A phenylalanine in a loop of the target, flanked by an isoleucine and an arginine, is the most distinctive residue of this site. The target is a ferric uptake regulation protein from Ignavibacteriota, and the binder is a 64-residue minibinder with three helices. Every structure and outcome here is a computer prediction, and none comes from the bench.

Target sequence: MSKLQLNTAALSPTAPIPPISGQTLTRTLLLFIFRPIPNSHHPLDNSAAKDILVEYLKQKKLRPTKERFLLLNEIMRTNGHFDADRLFATVNARGSNVSRATVYNTLDLLVDCGLVSRYRFGENHSRFEKAFGRPRHDHLICLECGDIIEFVNQKLEKIQEEVCSEQKFKPHNSTLQIFGVCAKCQSKKKHQ

Starting binder: PPPYTELHRLQHMVEMRRLREVVTPEGEEEVRELDEAFERFGRGELTYEEYEREKQRILDRLAQ

A model of the two together, with the target as the first chain:
Amino acid sequence: MSKLQLNTAALSPTAPIPPISGQTLTRTLLLFIFRPIPNSHHPLDNSAAKDILVEYLKQKKLRPTKERFLLLNEIMRTNGHFDADRLFATVNARGSNVSRATVYNTLDLLVDCGLVSRYRFGENHSRFEKAFGRPRHDHLICLECGDIIEFVNQKLEKIQEEVCSEQKFKPHNSTLQIFGVCAKCQSKKKHQ
Amino acid sequence: PPPYTELHRLQHMVEMRRLREVVTPEGEEEVRELDEAFERFGRGELTYEEYEREKQRILDRLAQ
Repeated sequence: MSKLQLNTAALSPTAPIPPISGQTLTRTLLLFIFRPIPNSHHPLDNSAAKDILVEYLKQKKLRPTKERFLLLNEIMRTNGHFDADRLFATVNARGSNVSRATVYNTLDLLVDCGLVSRYRFGENHSRFEKAFGRPRHDHLICLECGDIIEFVNQKLEKIQEEVCSEQKFKPHNSTLQIFGVCAKCQSKKKHQ
Repeated sequence: PPPYTELHRLQHMVEMRRLREVVTPEGEEEVRELDEAFERFGRGELTYEEYEREKQRILDRLAQ
């Protein structure tokens, strides 16, 4: 007896299904259910992000308001870093009637469920980005203007691997942040 | 910090809900094994790589 109900309607009604074996149909169903976590090769799917937010809201017994999903959709369209004021301005420019309080509370929810990463520098400012759909990267953070420069350096990654290996440490995650002064701000100092 | 994130936990719960919608009685053992593997990962008994390997082994049995 099959361990799964083979229902081709669950696969995607718009995708062509070639003549294939029952074992191949079962594997296709499992790939549909167990989708990979988004990365540089499999960008974050809006449907997957919505499913995660729905599950979080159910567990927290919070209402699935349209404002929460509207903000999620706008974040999924955003590349790079943003702050709460930019998000607020963007959604209200599109004709939404979303309060600043709703923006802040929704960002807190999205950070809590892991769909958004929060980065703090100094006491006063948070920046945000999508947590998935991007390659792993490190940050240079300008203390004067707050600009964030993303970078990837393979030599630095290799050094981190060597340190972990020397200590027999199994890393799960790492993030390097370097605080300093960007070239633009350095140029302003030269003219003072 | 826990070996998995809240996003990993939520994704697992979404996947298990979808799986339970299609599993027959013959596949119920694999459903339990998937939950147990994830619980072991959450308790730190498995690394992420060990968890993913175990998960794939169980999914292969579901596909038989």

The binder's first helix runs from the target's Leu115 and Phe132, across Ile52 and Glu55, to that loop phenylalanine, Phe34. The binder loop that follows pairs with the target's N-terminus. Substitutions are always in the binder, and each variant is built on the running best and compared with it.

The first variant is L7E. Binder Leu7 sits in the first helix, against the target's Ile52, Gly114, Leu115 and Phe132. The predicted result is a large loss of affinity. No reliable pose emerges, probably because a carboxylate would give up its water on this hydrophobic patch without finding a partner.

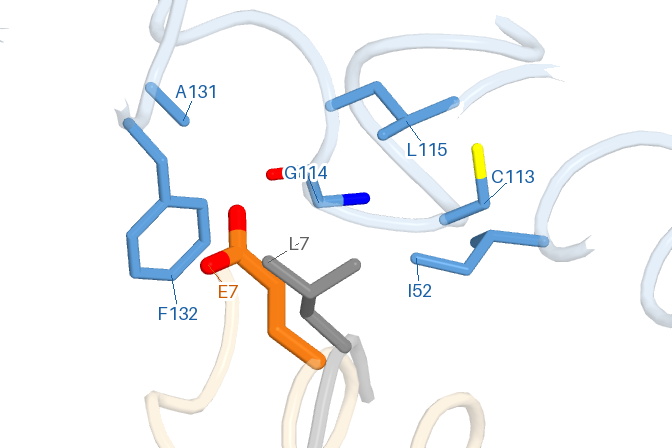
L7E laid onto the earlier pose near Ile52, Leu115 and Phe132, with the old side chain gray, the new one orange and target residues blue. These views use one predicted model apiece and draw its polar contacts as dashes; the description keeps to bonds found in a majority of the models.

L7W+L19V changes the same leucine along with binder Leu19, which lies farther down the helix on the target's Phe34. As I read the prediction, this is a loss for binding. The complex cannot be placed with confidence. Tryptophan may be too bulky for the patch, or valine too short to reach Phe34.

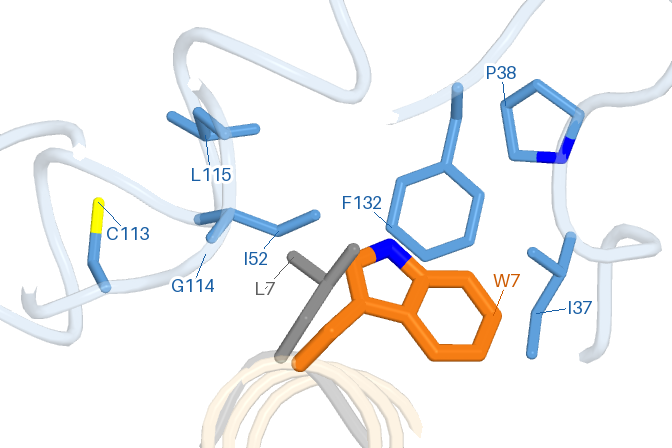
L7W laid onto the earlier pose, with the target's Ile52, Leu115 and Phe132.

E15V+E30Q+Y48H touches all three helices. Binder Glu15 rests on the target's Ile33 and Phe34, Glu30 forms a salt bridge with target Lys3, and Tyr48 grazes target Ile37. The modelling suggests that the trio severely hinders recognition. With no dependable structure, the lost acidic groups are suspects, but no single substitution can be blamed.

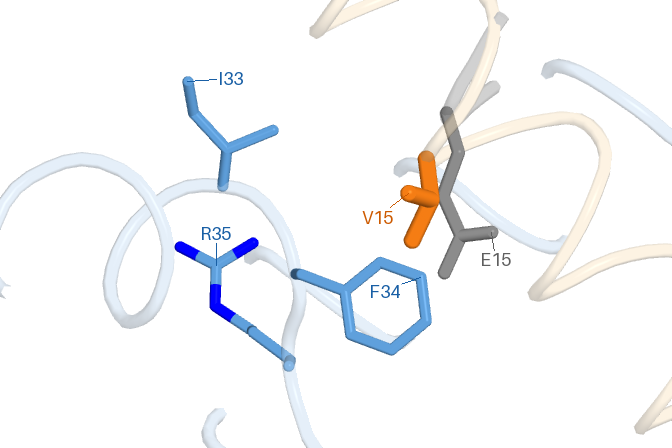
E15V beside the target's Ile33, Phe34 and Arg35.

P3S replaces a proline in the binder's opening loop that only brushes the target's His172. The computed consequence for complex formation is essentially nil. Serine makes the same glancing contact, so this peripheral position seems to ask little of its side chain. The starting design remains the running best.

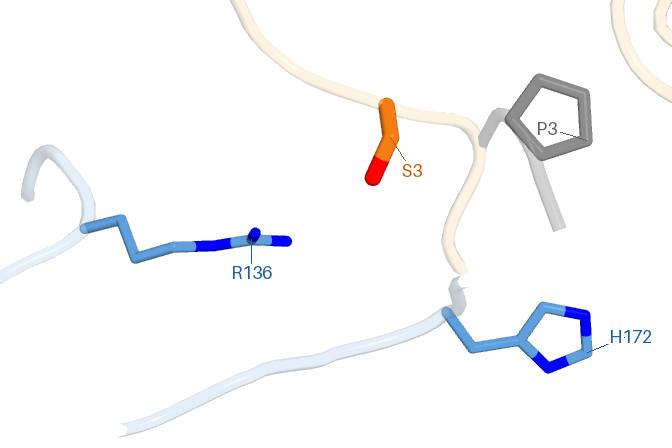
P3S near the target's Arg136 and His172, with the old binder laid onto the new pose.

E15R+R17L+R18L rewrites the middle of the first helix. Besides binder Glu15, on the target's Ile33 and Phe34, it replaces Arg17 and Arg18, which form salt bridges with target Glu55 and Asp51 respectively. Against the running best, its predicted binding is far worse. The pose is uncertain, but leucines cannot keep either bridge, and an arginine at 15 would plausibly repel the target's Arg35.

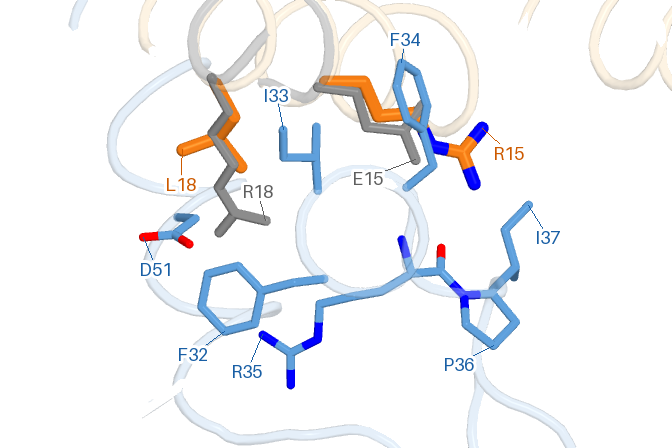
E15R and R18L laid onto the earlier pose, with the target's Phe34, Arg35 and Asp51.

R18Q changes binder Arg18 alone. Besides pairing with the target's Asp51, it lies on Ile33 and close to the like charge of Arg35. Once the substitution is made, the binder is expected to grip about as tightly as the running best. Glutamine keeps the Ile33 contact and hydrogen-bonds to Asp51, while binder Val14 picks up target Ile52. Relief from repulsion may offset the lost bridge. Arg18 is retained.

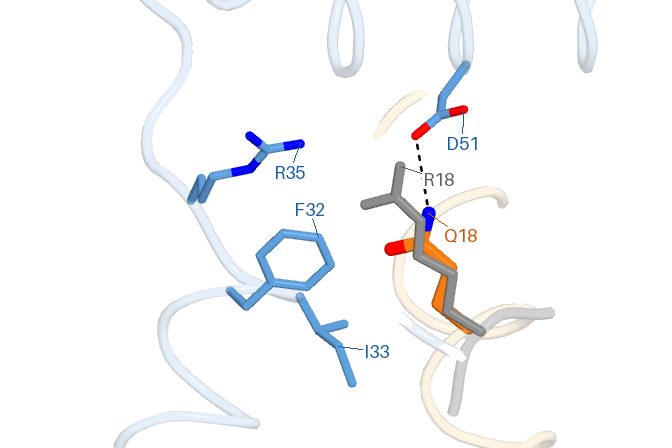
R18Q with the target's Ile33, Arg35 and Asp51.

E15D removes one methylene from the binder glutamate that lies on the target's Ile33 and Phe34. Predicted affinity rises, and this becomes the running best. Aspartate lets go of Ile33, stays on Phe34, and gains a salt bridge and a backbone hydrogen bond with target Arg35. The shorter side chain apparently puts the charge where this loop can use it. Binder His8 also gains a hydrogen bond to the backbone of target Pro38, while a few packing contacts elsewhere lapse.

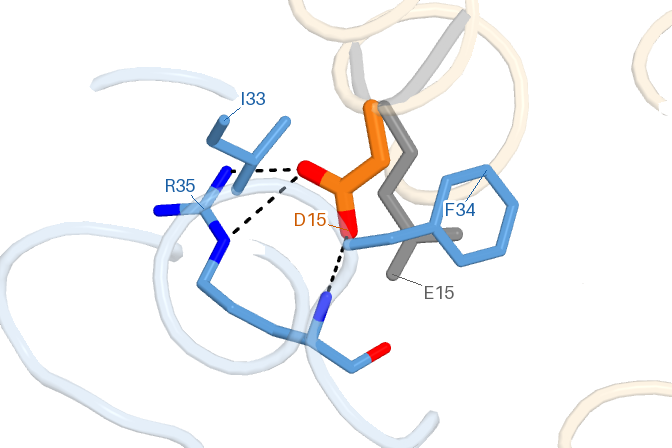
E15D with the target's Ile33, Phe34 and Arg35.

D15Q+T24N replaces that aspartate and binder Thr24, a loop residue that hydrogen-bonds to the backbone of the target's Ser2 and Lys3 and lies against Lys3, Leu4 and Gln5. I read the prediction as a heavy loss for binding. Gln15 bonds to the backbone of target Ile33 and Arg35 but forms no salt bridge. Asn24 keeps some hydrogen bonds but loses target Leu4 and Gln5, perhaps for want of threonine's methyl group. Either change could be responsible.

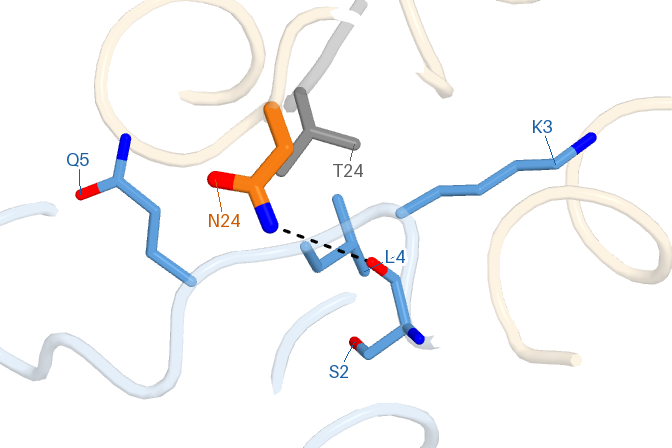
T24N along the target's Ser2, Lys3, Leu4 and Gln5.

L7V+M16V puts two valines in the first helix. Binder Leu7 now touches the target's Leu44 as well as Ile52, Gly114, Leu115 and Phe132, and Met16 lies on target Phe34. The modelling suggests that the pair enhances recognition, and both substitutions are carried forward. Val7 keeps Gly114, Leu115 and Phe132 but gives up Leu44, Ile52 and a backbone bond to Cys113. Val16 stays on Phe34, where binder Leu34 joins it. Compact side chains may let the helix seat better, though the contacts do not show which valine helps.

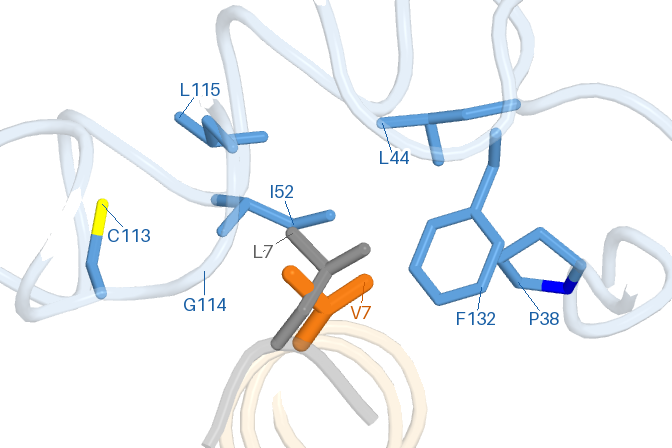
L7V with the target's Leu44, Ile52, Leu115 and Phe132.

E21Y changes a glutamate near the end of the binder's first helix that has no lasting contact with the target. The computed effect on complex formation is a loss. Tyrosine finds no steady partner either. Elsewhere, binder Val7 trades target Leu115 for Ile52, and binder Gln11 loses its hydrogen bond to the backbone of target Arg35. A small shift of the helix may be the cost, but its cause is unclear.

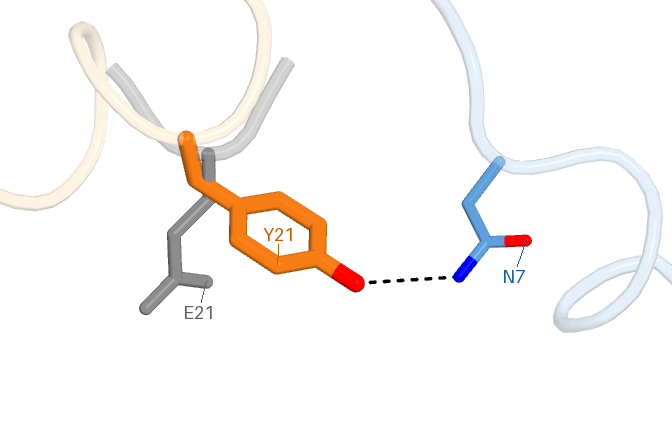
E21Y with the target's Asn7.

P3S+M13E+E21H combines changes at binder Pro3 and Glu21, neither now in steady contact, with one at Met13, which rests on the target's Gln59. Its binding is predicted to be better than that of the running best, which it replaces. Glu13 hydrogen-bonds to Gln59, despite sitting near the like charge of target Glu55. The backbone of His21 bonds to target Gln5, and Ser3 skims target His172. Since P3S alone made little difference earlier, the other two are likelier contributors, though neither is isolated.

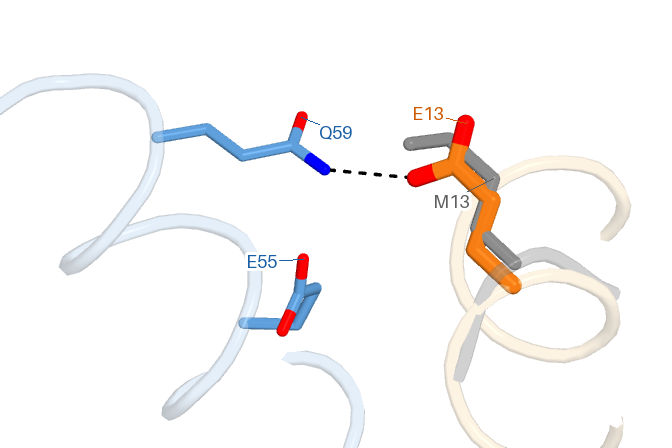
M13E with the target's Glu55 and Gln59.

L46I+E50I alters binder Leu46, in the loop before the third helix, and Glu50, within that helix. Neither touches the target consistently. With these changes, the binder is expected to grip far more loosely than the running best. No trustworthy pose is found, and the contacts offer no explanation. Two beta-branched residues might disturb the binder's own fold.

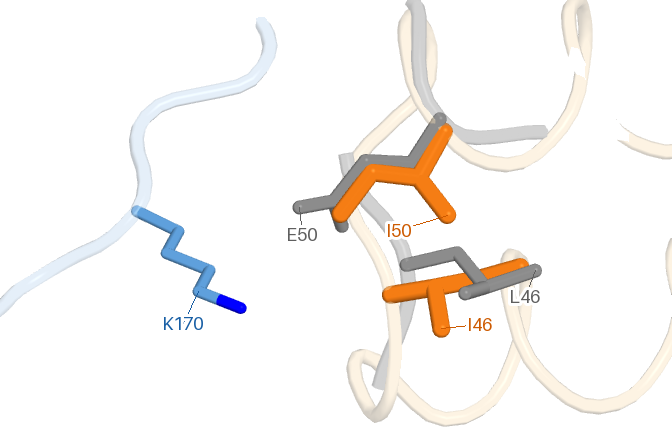
L46I and E50I laid onto the earlier pose, with the target's Lys170.

E6D+D15S+A63G shortens three binder side chains. Glu6 lies on the target's Cys113, Asp15 pairs with target Arg35, and Ala63 meets target Thr26 from the end of the third helix. Predicted affinity falls steeply. Asp6 and Gly63 make only faint contacts, and Ser15 bonds to the backbone of target Ile33 in place of Arg35. Binder Val16 also leaves target Phe34, and binder Arg18 loses its backbone bonds to target Phe32 and Ile33. A loosened hold on this loop is one plausible cause among several.

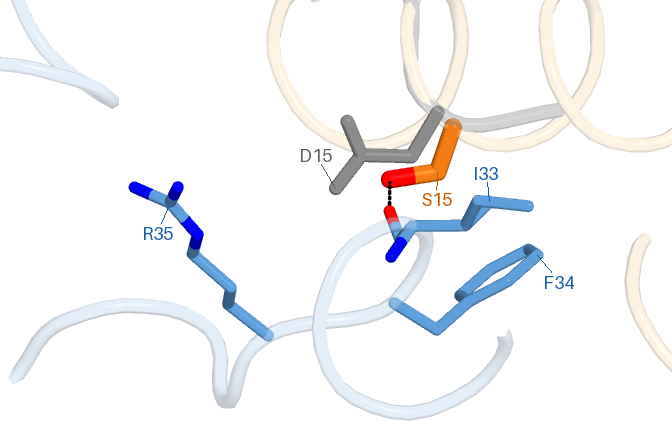
D15S with the target's Ile33, Phe34 and Arg35.

D15N+R18W replaces binder Asp15, the partner of target Arg35, and binder Arg18, which bridges to target Asp51 and bonds to the backbone of Phe32 and Ile33. To my eye, the prediction is a major loss for binding. There is no credible pose to inspect. Asparagine keeps aspartate's shape without its charge, and tryptophan may crowd the loop, so two anchors could be lost together.

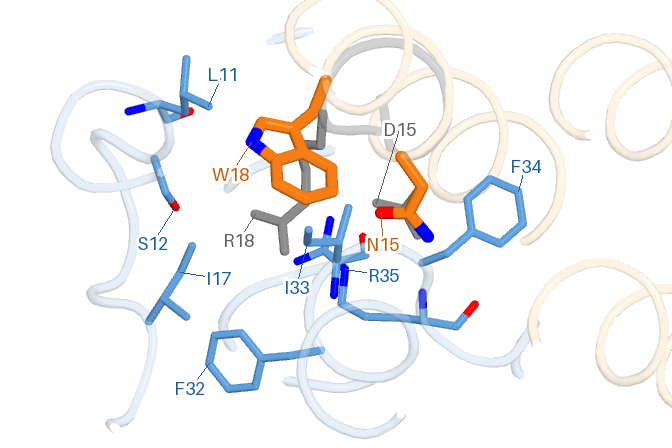
R18W and D15N laid onto the earlier pose, with the target's Phe32, Ile33, Phe34 and Arg35.

S3T+L10K changes binder Ser3, at the fringe by the target's His172, and Leu10, which sits against target Ile52, Glu55 and Tyr56. The modelling suggests that the pair badly impairs recognition. The complex has no well-defined pose. Position 3 has tolerated both proline and serine, so a lysine charge forced against Ile52 and Tyr56 is the likelier cause.

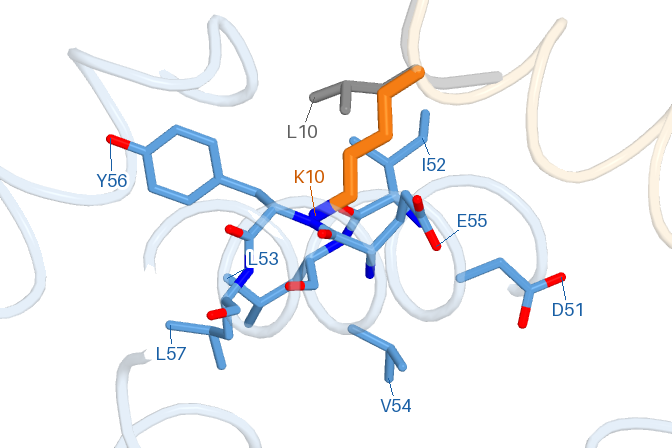
L10K laid onto the earlier pose, with the target's Ile52, Glu55 and Tyr56.

The best design overall carries P3S+L7V+M13E+E15D+M16V+E21H. It is predicted to bind far better than the start, and its interface is modelled with confidence.

Final binder: PPSYTEVHRLQHEVDVRRLRHVVTPEGEEEVRELDEAFERFGRGELTYEEYEREKQRILDRLAQ

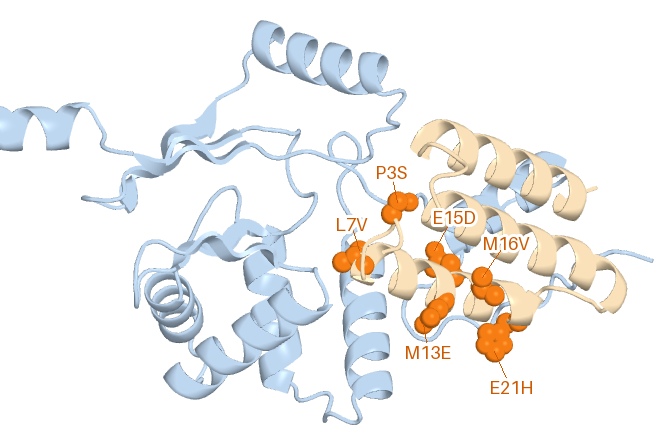
The whole final complex, with the target pale blue, the binder pale orange and side chains that differ from the start as orange spheres.

For this target, the predictions favor a first helix with modest hydrophobic side chains at binder positions 7 and 10, facing the target's Leu115, Phe132, Ile52 and Tyr56, and at 16 and 19, covering Phe34. They favor aspartate at 15, paired with target Arg35, which is the only gain traced to a single substitution. Every variant with a neutral or positive residue there fares far worse, though always alongside other changes.

The favored design also keeps binder Arg17 on target Glu55, a hydrogen-bond donor at 18 for target Asp51 (arginine, or glutamine in the starting background), and binder Thr24 and Glu30 on the target's N-terminus. The predictions argue against charge at 7, and more tentatively against charge at 10 and tryptophan at 7 or 18. Position 3 appears forgiving, but the results at 21, 46 and 50 warn against assuming that a residue is free to change because it does not touch the target.